Student: Which surface does this minibinder cover? The target is a CxxC motif-containing protein from Alkalibacter, possibly just one domain of it.

Target: MGEIKKYTCVVCPKGCSLLVEKTKDEIIVTGQKCPRGVVYGKTEMTDPRRVITSTVAVAGGKEPITSVKTTAGVPKAQIFDVMSTINSVHLKSPCKRGDVIIKNINGTGADLVVTRSC

Starting binder: RRRLIRILRRRFSPRMAQAVERLIRLHESFRRRRRRLGRAEKRELIRRFQEVLRQMHREVTENPEDYRAYNFVISAIFN

Predicted starting complex, target first:
């Protein structure tokens, strides 16, 4: 049985309304105005990922918390496991925007980095 | 910052906008302290941040457009 889902393409400002149908043998994307919409729709249907922006505790700094993000999308199914790992992080001041806190967090291929110097 | 909240309310559900507003208020409460926070106070405020962010992720995980906008807004609050 085919699975059909609707997504809004976020590749460009046009915001195409995509219709993505998955069957056993293929994935069909319609509604795109450019080829990148096809790639986006297929990826979202088969391997949805999200970049996580969150916070971590900071010791010895001006503020007790700073912002962090993953450098790439992590699998949607792993978001909350990744958030648990992020929530266990305690940085020591000073820290700089761009500092890598954890490489390959939870085996996702994404790194956790500081987004605000502390 | 009030402009950021207005943009959120136009683009996102009232529930998501409300959660972002709570996070902004929590961040501001850290900044208003005139003295260094005690260890217990720091843990409590950090826990409250963690709880709010987890709830926001729960609400927006299914919609990639909302999730991208959530990430942008949170980054803007701290930058």
């Amino acid at each position: 049985m085919g699975e059909i889902k609707k997504y809004t393409c976020v590749v460009c400002p046009k915001g195409c309304s995509l219709l993505v149908e998955k069957t056993k043998d293929e994935i069909i994307v319609t509604g795109q105005k450019c080829p990148r919409g096809v790639v986006y729709g297929k990826t979202e249907m088969t391997d949805p990922r999200r970049v996580i922006t969150s916070t971590v505790a900071v010791a010895g700094g001006k503020e007790p918390i700073t912002s962090v993000k993953t450098t790439a999308g992590v699998p949607k199914a792993q978001i909350f496991d990744v958030m648990s790992t992020i929530n266990s992080v305690h940085l020591k001041s000073p820290c700089k925007r761009g500092d890598v806190i954890i490489k390959n967090i939870n085996g996702t291929g994404a790194d956790l980095v500081v987004t605000r110097s502390c | 910052r009030r402009r950021l909240i207005r943009i959120l309310r136009r683009r996102f559900s009232p529930r998501m906008a409300q959660a972002v507003e709570r996070l902004i208020r929590l961040h501001e409460s850290f900044r208003r302290r005139r003295r260094r926070l005690g260890r217990a106070e720091k843990r409590e405020l950090i826990r409250r941040f963690q709880e709010v962010l987890r709830q926001m992720h729960r609400e927006v995980t299914e919609n990639p457009e909302d999730y991208r906008a959530y990430n942008f807004v949170i980054s803007a609050i701290f930058n």

Tutor: It covers the target's strand around T53 to T55, the helical patch around F80, and nearby loops. All structures and outcomes here are predictions, not measurements. Each step mutates the parent, the best binder so far.

Student: First come I46M, E65Y and I74L, at residues touching target A57, T8/V10 and T53, respectively. Is predicted binding worse?

Tutor: Yes, far worse. No reliable pose emerges, leaving the cause unclear.

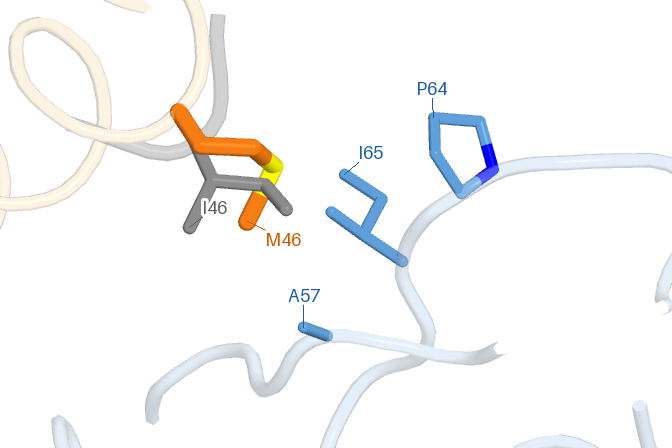
I46M near target A57, P64 and I65, with old side chains gray, new ones orange and target residues blue. These views use one predicted model apiece and draw its polar contacts as dashes; the text counts only contacts that most of the models share.

Student: Next, R31K, P64E and N71F. R31 salt-bridges target E63, binder P64 touches target E44 and R50, and N71 hydrogen-bonds to target V51 and T53. Does this outperform the parent?

Tutor: It is predicted to underperform badly, with no dependable pose. Phenylalanine cannot make asparagine's side-chain hydrogen bonds, which may contribute.

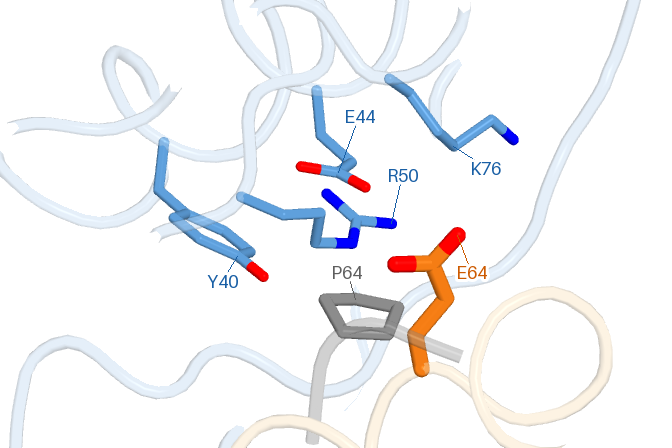
P64E, overlaid on the parent's pose, near target E44 and R50.

Student: R54W, Y67F and N79Q? R54 touches target F80, Y67 touches target R50 and I79, and N79 grazes target T115 and R116. Gain, loss or wash?

Tutor: A predicted gain, making this the parent. W54 covers target F80 and M83, F67 keeps the tyrosine's contacts, and Q79 makes no steady contact. Tryptophan plausibly suits that hydrophobic patch, though its contribution isn't isolated.

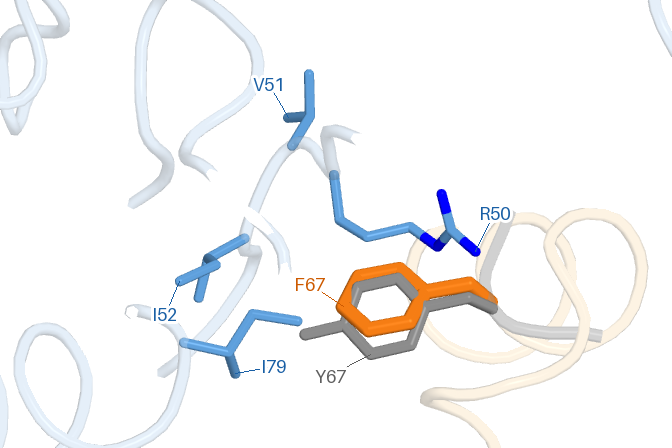
Y67F near target R50 and I79.

Student: H27R, H57R and E62Q? H27 now hydrogen-bonds to target E63, H57 touches target F80 and M83, and E62 salt-bridges target K76. Upgrade or downgrade?

Tutor: A steep predicted downgrade, without a credible pose. Putting charge against a hydrophobic patch while removing a salt bridge could be responsible.

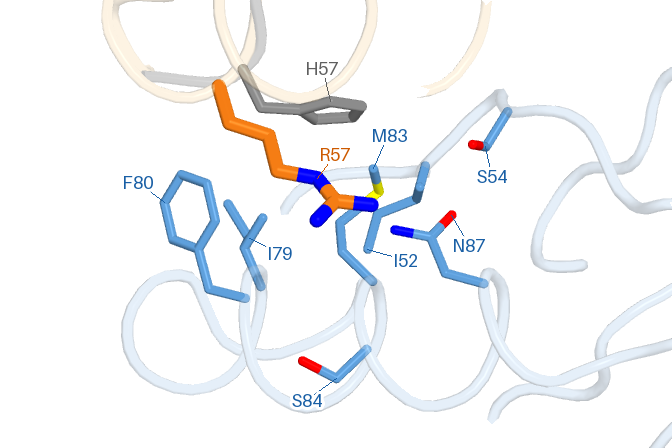
H57R, overlaid on the parent's pose, near target F80 and M83.

Student: F30Y, T61Y and E65R? F30 currently lacks steady contact, T61 touches target K76 and hydrogen-bonds through its backbone to target R50, and E65 touches target T8. An improvement?

Tutor: Yes, a predicted improvement, and the new parent. Y30 meets target E63 and P64, and R65 reaches target T8 and V10. Y61 lies against target K76, I79 and F80, hydrogen-bonding to K76's backbone. Broader coverage probably helps, with the credit shared.

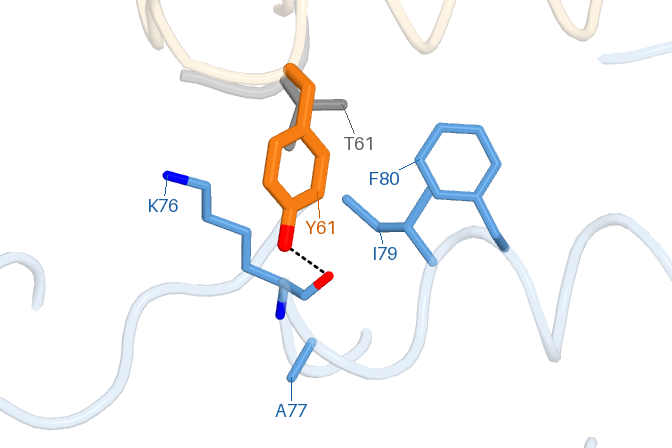
T61Y near target K76, I79 and F80.

Student: F12V, E51A and L53Q? Only L53 has steady contacts, with target S54 and T55. Does this undermine the parent?

Tutor: Yes, severely, in the prediction. Q53 adds hydrogen bonds to both, but these may not repay burying a polar group. The other two remain off the interface and could affect the fold.

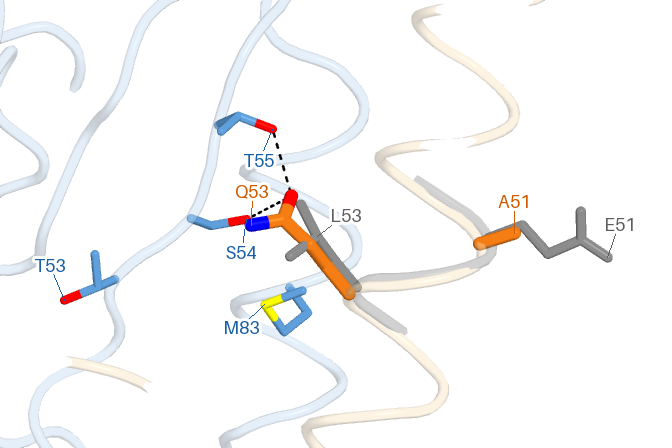
L53Q and E51A near target S54 and T55.

Student: K42E, F49L and S75A? K42 hydrogen-bonds to target V58's backbone and touches target P64, F49 touches target I65, and S75 grazes target T53. Is binding worse?

Tutor: Much worse, by prediction. E42 loses the hydrogen bond, L49 touches target T55 and I65, and A75 changes little. Glutamate cannot donate to a backbone carbonyl, which may matter.

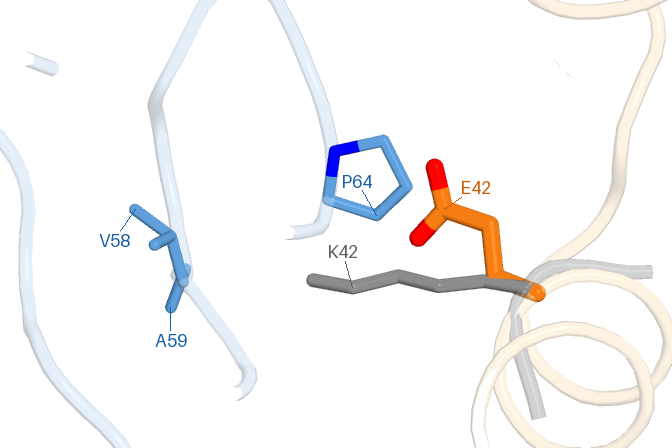
K42E near target V58 and P64.

Student: I46V, I74V and S75A? I46 touches target A57 and I65, I74 touches target T53, and S75 grazes it. Does this beat the parent?

Tutor: No, it is expected to underperform. V46 loses target I65, while the other two keep their contacts. Valine may be too short at 46.

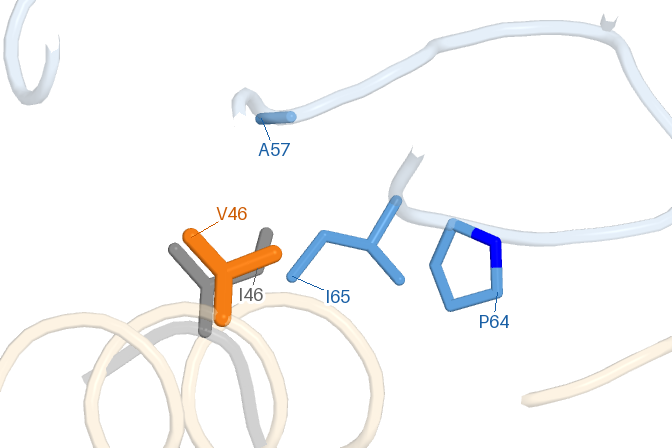
I46V near target A57 and I65.

Student: L45F, P64L and F67M? L45 touches target P64, the binder's own P64 skims target Y40, E44 and R50, and F67 touches target R50 and I79. Gain, loss or wash?

Tutor: A predicted loss. F45 keeps its contact, L64 settles against target Y40 and R50, and M67 trades target I79 for I52. Losing the ring at 67, or the proline starting that helix, might outweigh the added packing.

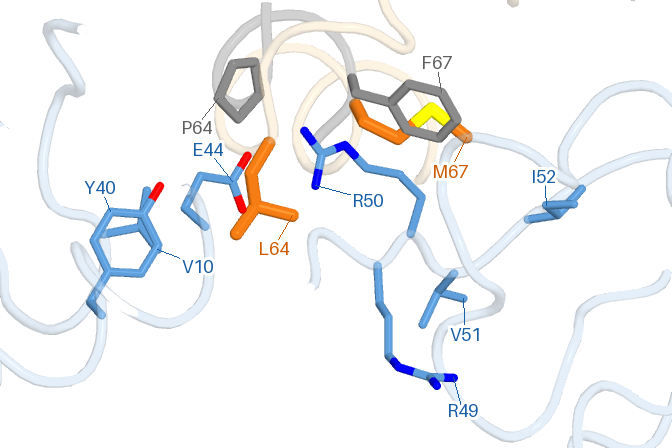
P64L and F67M near target Y40, R50 and I52.

Student: L45Q, F49K and R58E, at residues touching target P64, I65 and F80, respectively. Upgrade or downgrade?

Tutor: A large computed downgrade. Q45 lets go, while K49 and E58 keep their neighbours. Those nonpolar target residues probably make poor partners for the new polar groups.

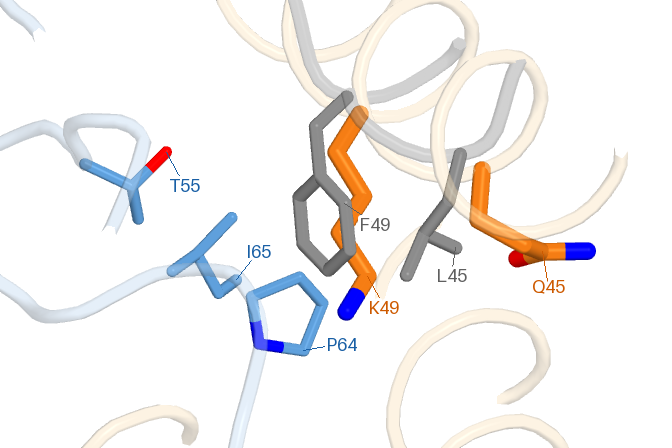
F49K and L45Q near target P64 and I65.

Student: R36L, F67H and N71Q? R36 has no steady contact, F67 touches target R50 and I79, and N71 hydrogen-bonds to target V51 and T53. An improvement?

Tutor: No, a major predicted regression. L36 stays uninvolved. H67 and Q71 both hydrogen-bond to target V51's backbone, but lose target I79 and T53, respectively. Glutamine may be too long to reproduce asparagine's network.

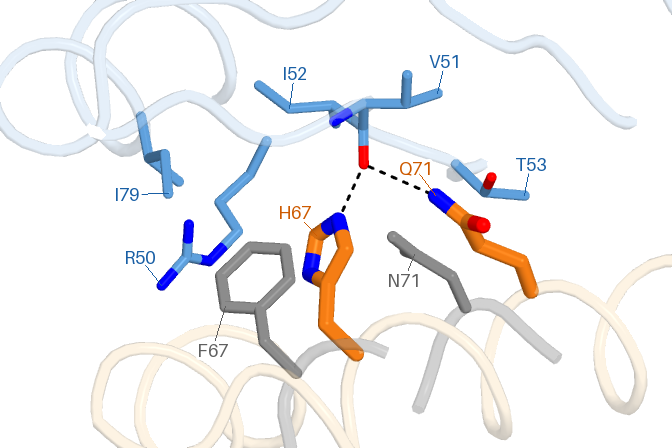
N71Q and F67H near target V51, T53 and I79.

Student: R31I, K42Y and R68K? R31 salt-bridges target E63, K42 contacts target V58 and P64, and R68 contacts target V10. Does this undermine the parent?

Tutor: Yes, modelled binding weakens. Y42 and K68 preserve their contacts, backbone hydrogen bonds included. I31 still touches target E63 but cannot pair with its charge, a possible cause, and binder Y30 loses its contacts too.

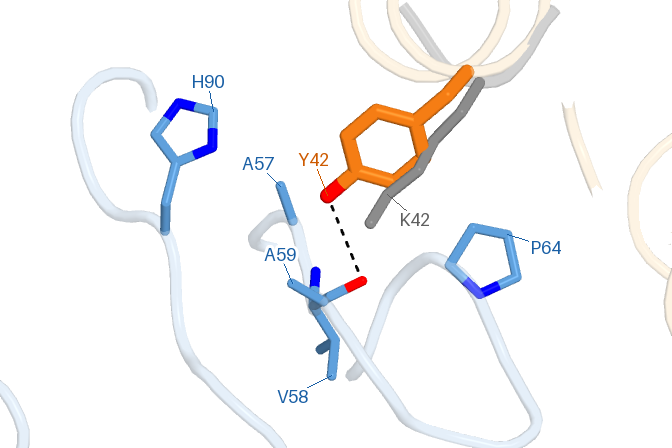
K42Y near target V58 and P64.

Student: Y61M, N71V and I74M? Y61 contacts target K76, I79 and F80, N71 bonds to target V51 and T53, and I74 touches that T53. Is binding worse?

Tutor: Yes, it is predicted to be far worse. M74 keeps its contact, but V71 disengages, and M61 loses target I79 and the hydrogen bond to target K76. Two anchors seem weakened together.

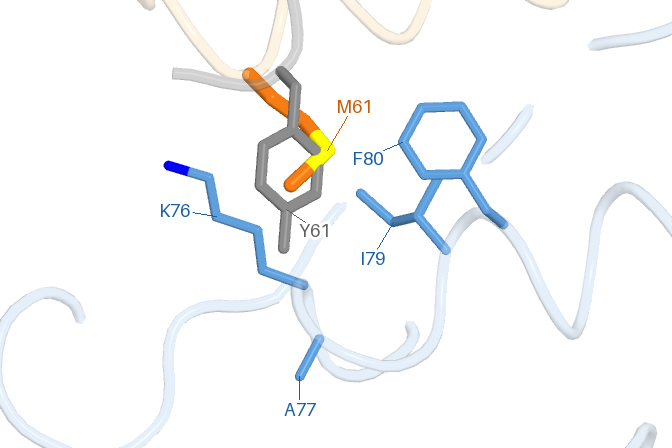
Y61M near target K76, I79 and F80.

Student: K42H, F49E and L53E? K42 contacts target V58 and P64, F49 touches target I65, and L53 touches target S54 and T55. Does this outperform the parent?

Tutor: No, it underperforms in the model. H42 moves its hydrogen bond to target P64's backbone. Both glutamates hydrogen-bond to target T55, and E53 also to target S54. Again, burying polar groups may cost more than their bonds return.

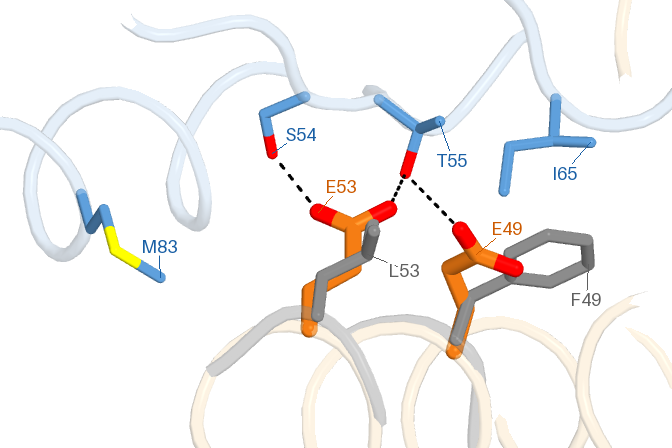
L53E and F49E near target S54, T55 and I65.

Student: P64F, S75M and F78L? Binder P64 skims target Y40, E44 and R50, S75 grazes target T53, and F78 touches target T55 and S67. Gain, loss or wash?

Tutor: A heavy predicted loss. F64 packs against target V10, Y40 and R50, M75 against target T53 and T115, and L78 keeps its neighbours. N71 loses its bond to target T53's backbone, so the added bulk may shift the helix.

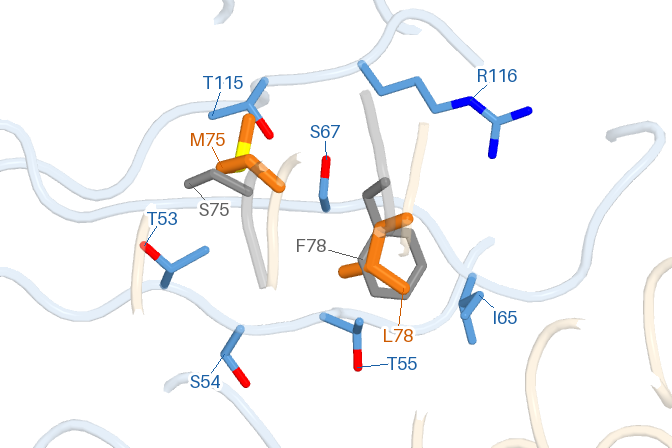
F78L and S75M near target T53, T55, S67 and T115.

Student: L45F, E62L and R65K? L45 touches target P64, E62 salt-bridges target K76, and R65 touches target T8 and V10. Upgrade or downgrade?

Tutor: A sharp predicted downgrade. F45 keeps its contact, but L62 and K65 disengage. As with E62Q, the missing salt bridge is a suspect.

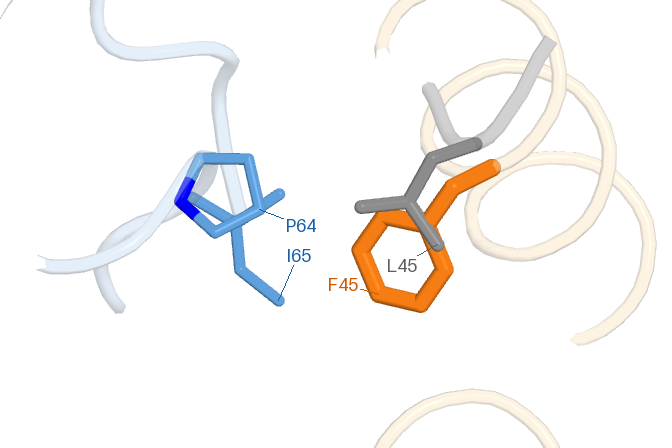
L45F near target P64 and I65.

Student: R31Y, R36K and Q50M? R31 salt-bridges target E63 near the like-charged target R116, R36 has no steady contact, and Q50 hydrogen-bonds to target N87's backbone. An improvement?

Tutor: No, a large predicted regression, with no trustworthy pose. Giving up both polar links could explain it.

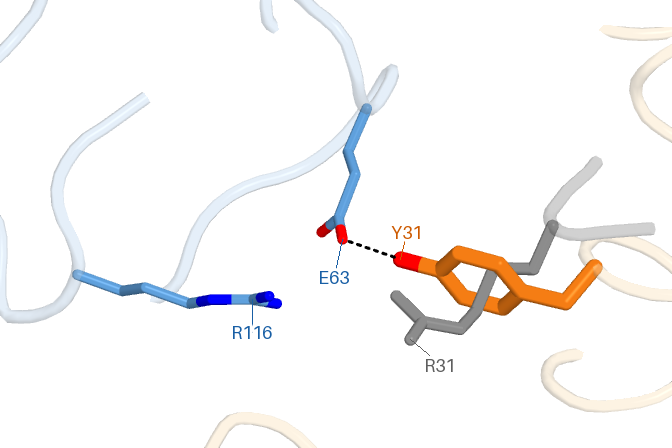
R31Y near target E63 and R116.

Student: Which design is best overall?

Tutor: The one carrying R54W, Y67F, N79Q, F30Y, T61Y and E65R. It is predicted to bind far better than the start, with a confidently modelled interface.

Its sequence: RRRLIRILRRRFSPRMAQAVERLIRLHESYRRRRRRLGRAEKRELIRRFQEVLWQMHREVYENPRDFRAYNFVISAIFQ

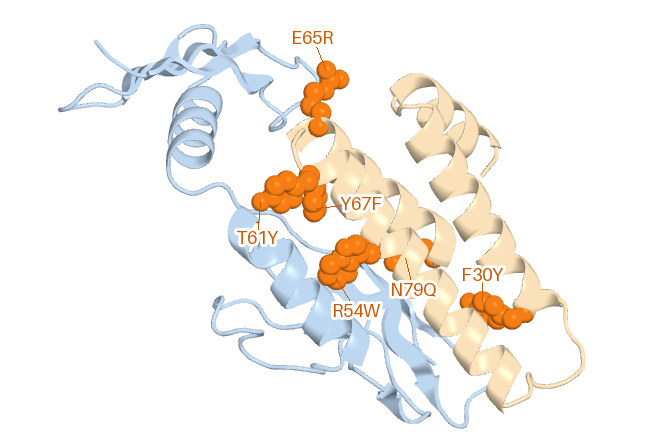
The final complex, with the target pale blue, the binder pale orange and side chains differing from the start as orange spheres.

Student: So what does this target want?

Tutor: Mutations came in groups, so individual preferences are inferences. The predictions favor aromatic binder residues W54, H57, Y61 and F67 over the target's I79, F80 and M83 patch. They favor hydrophobic L45, I46, F49 and L53 along target P64, I65 and the T55 strand, with Y30 and F78 flanking them.

Among polar contacts, they favor N71 bonding to target V51 and T53, Q50 to target N87, a hydrogen-bond donor at 42 for target V58, and arginines at 65 and 68 by target V10. The favored salt bridges join binder R31 to target E63 and binder E62 to target K76.

They argue against replacing N71, breaking those bridges, adding bulk at binder 64, or making binder 49 and 53 polar, even when new hydrogen bonds appear.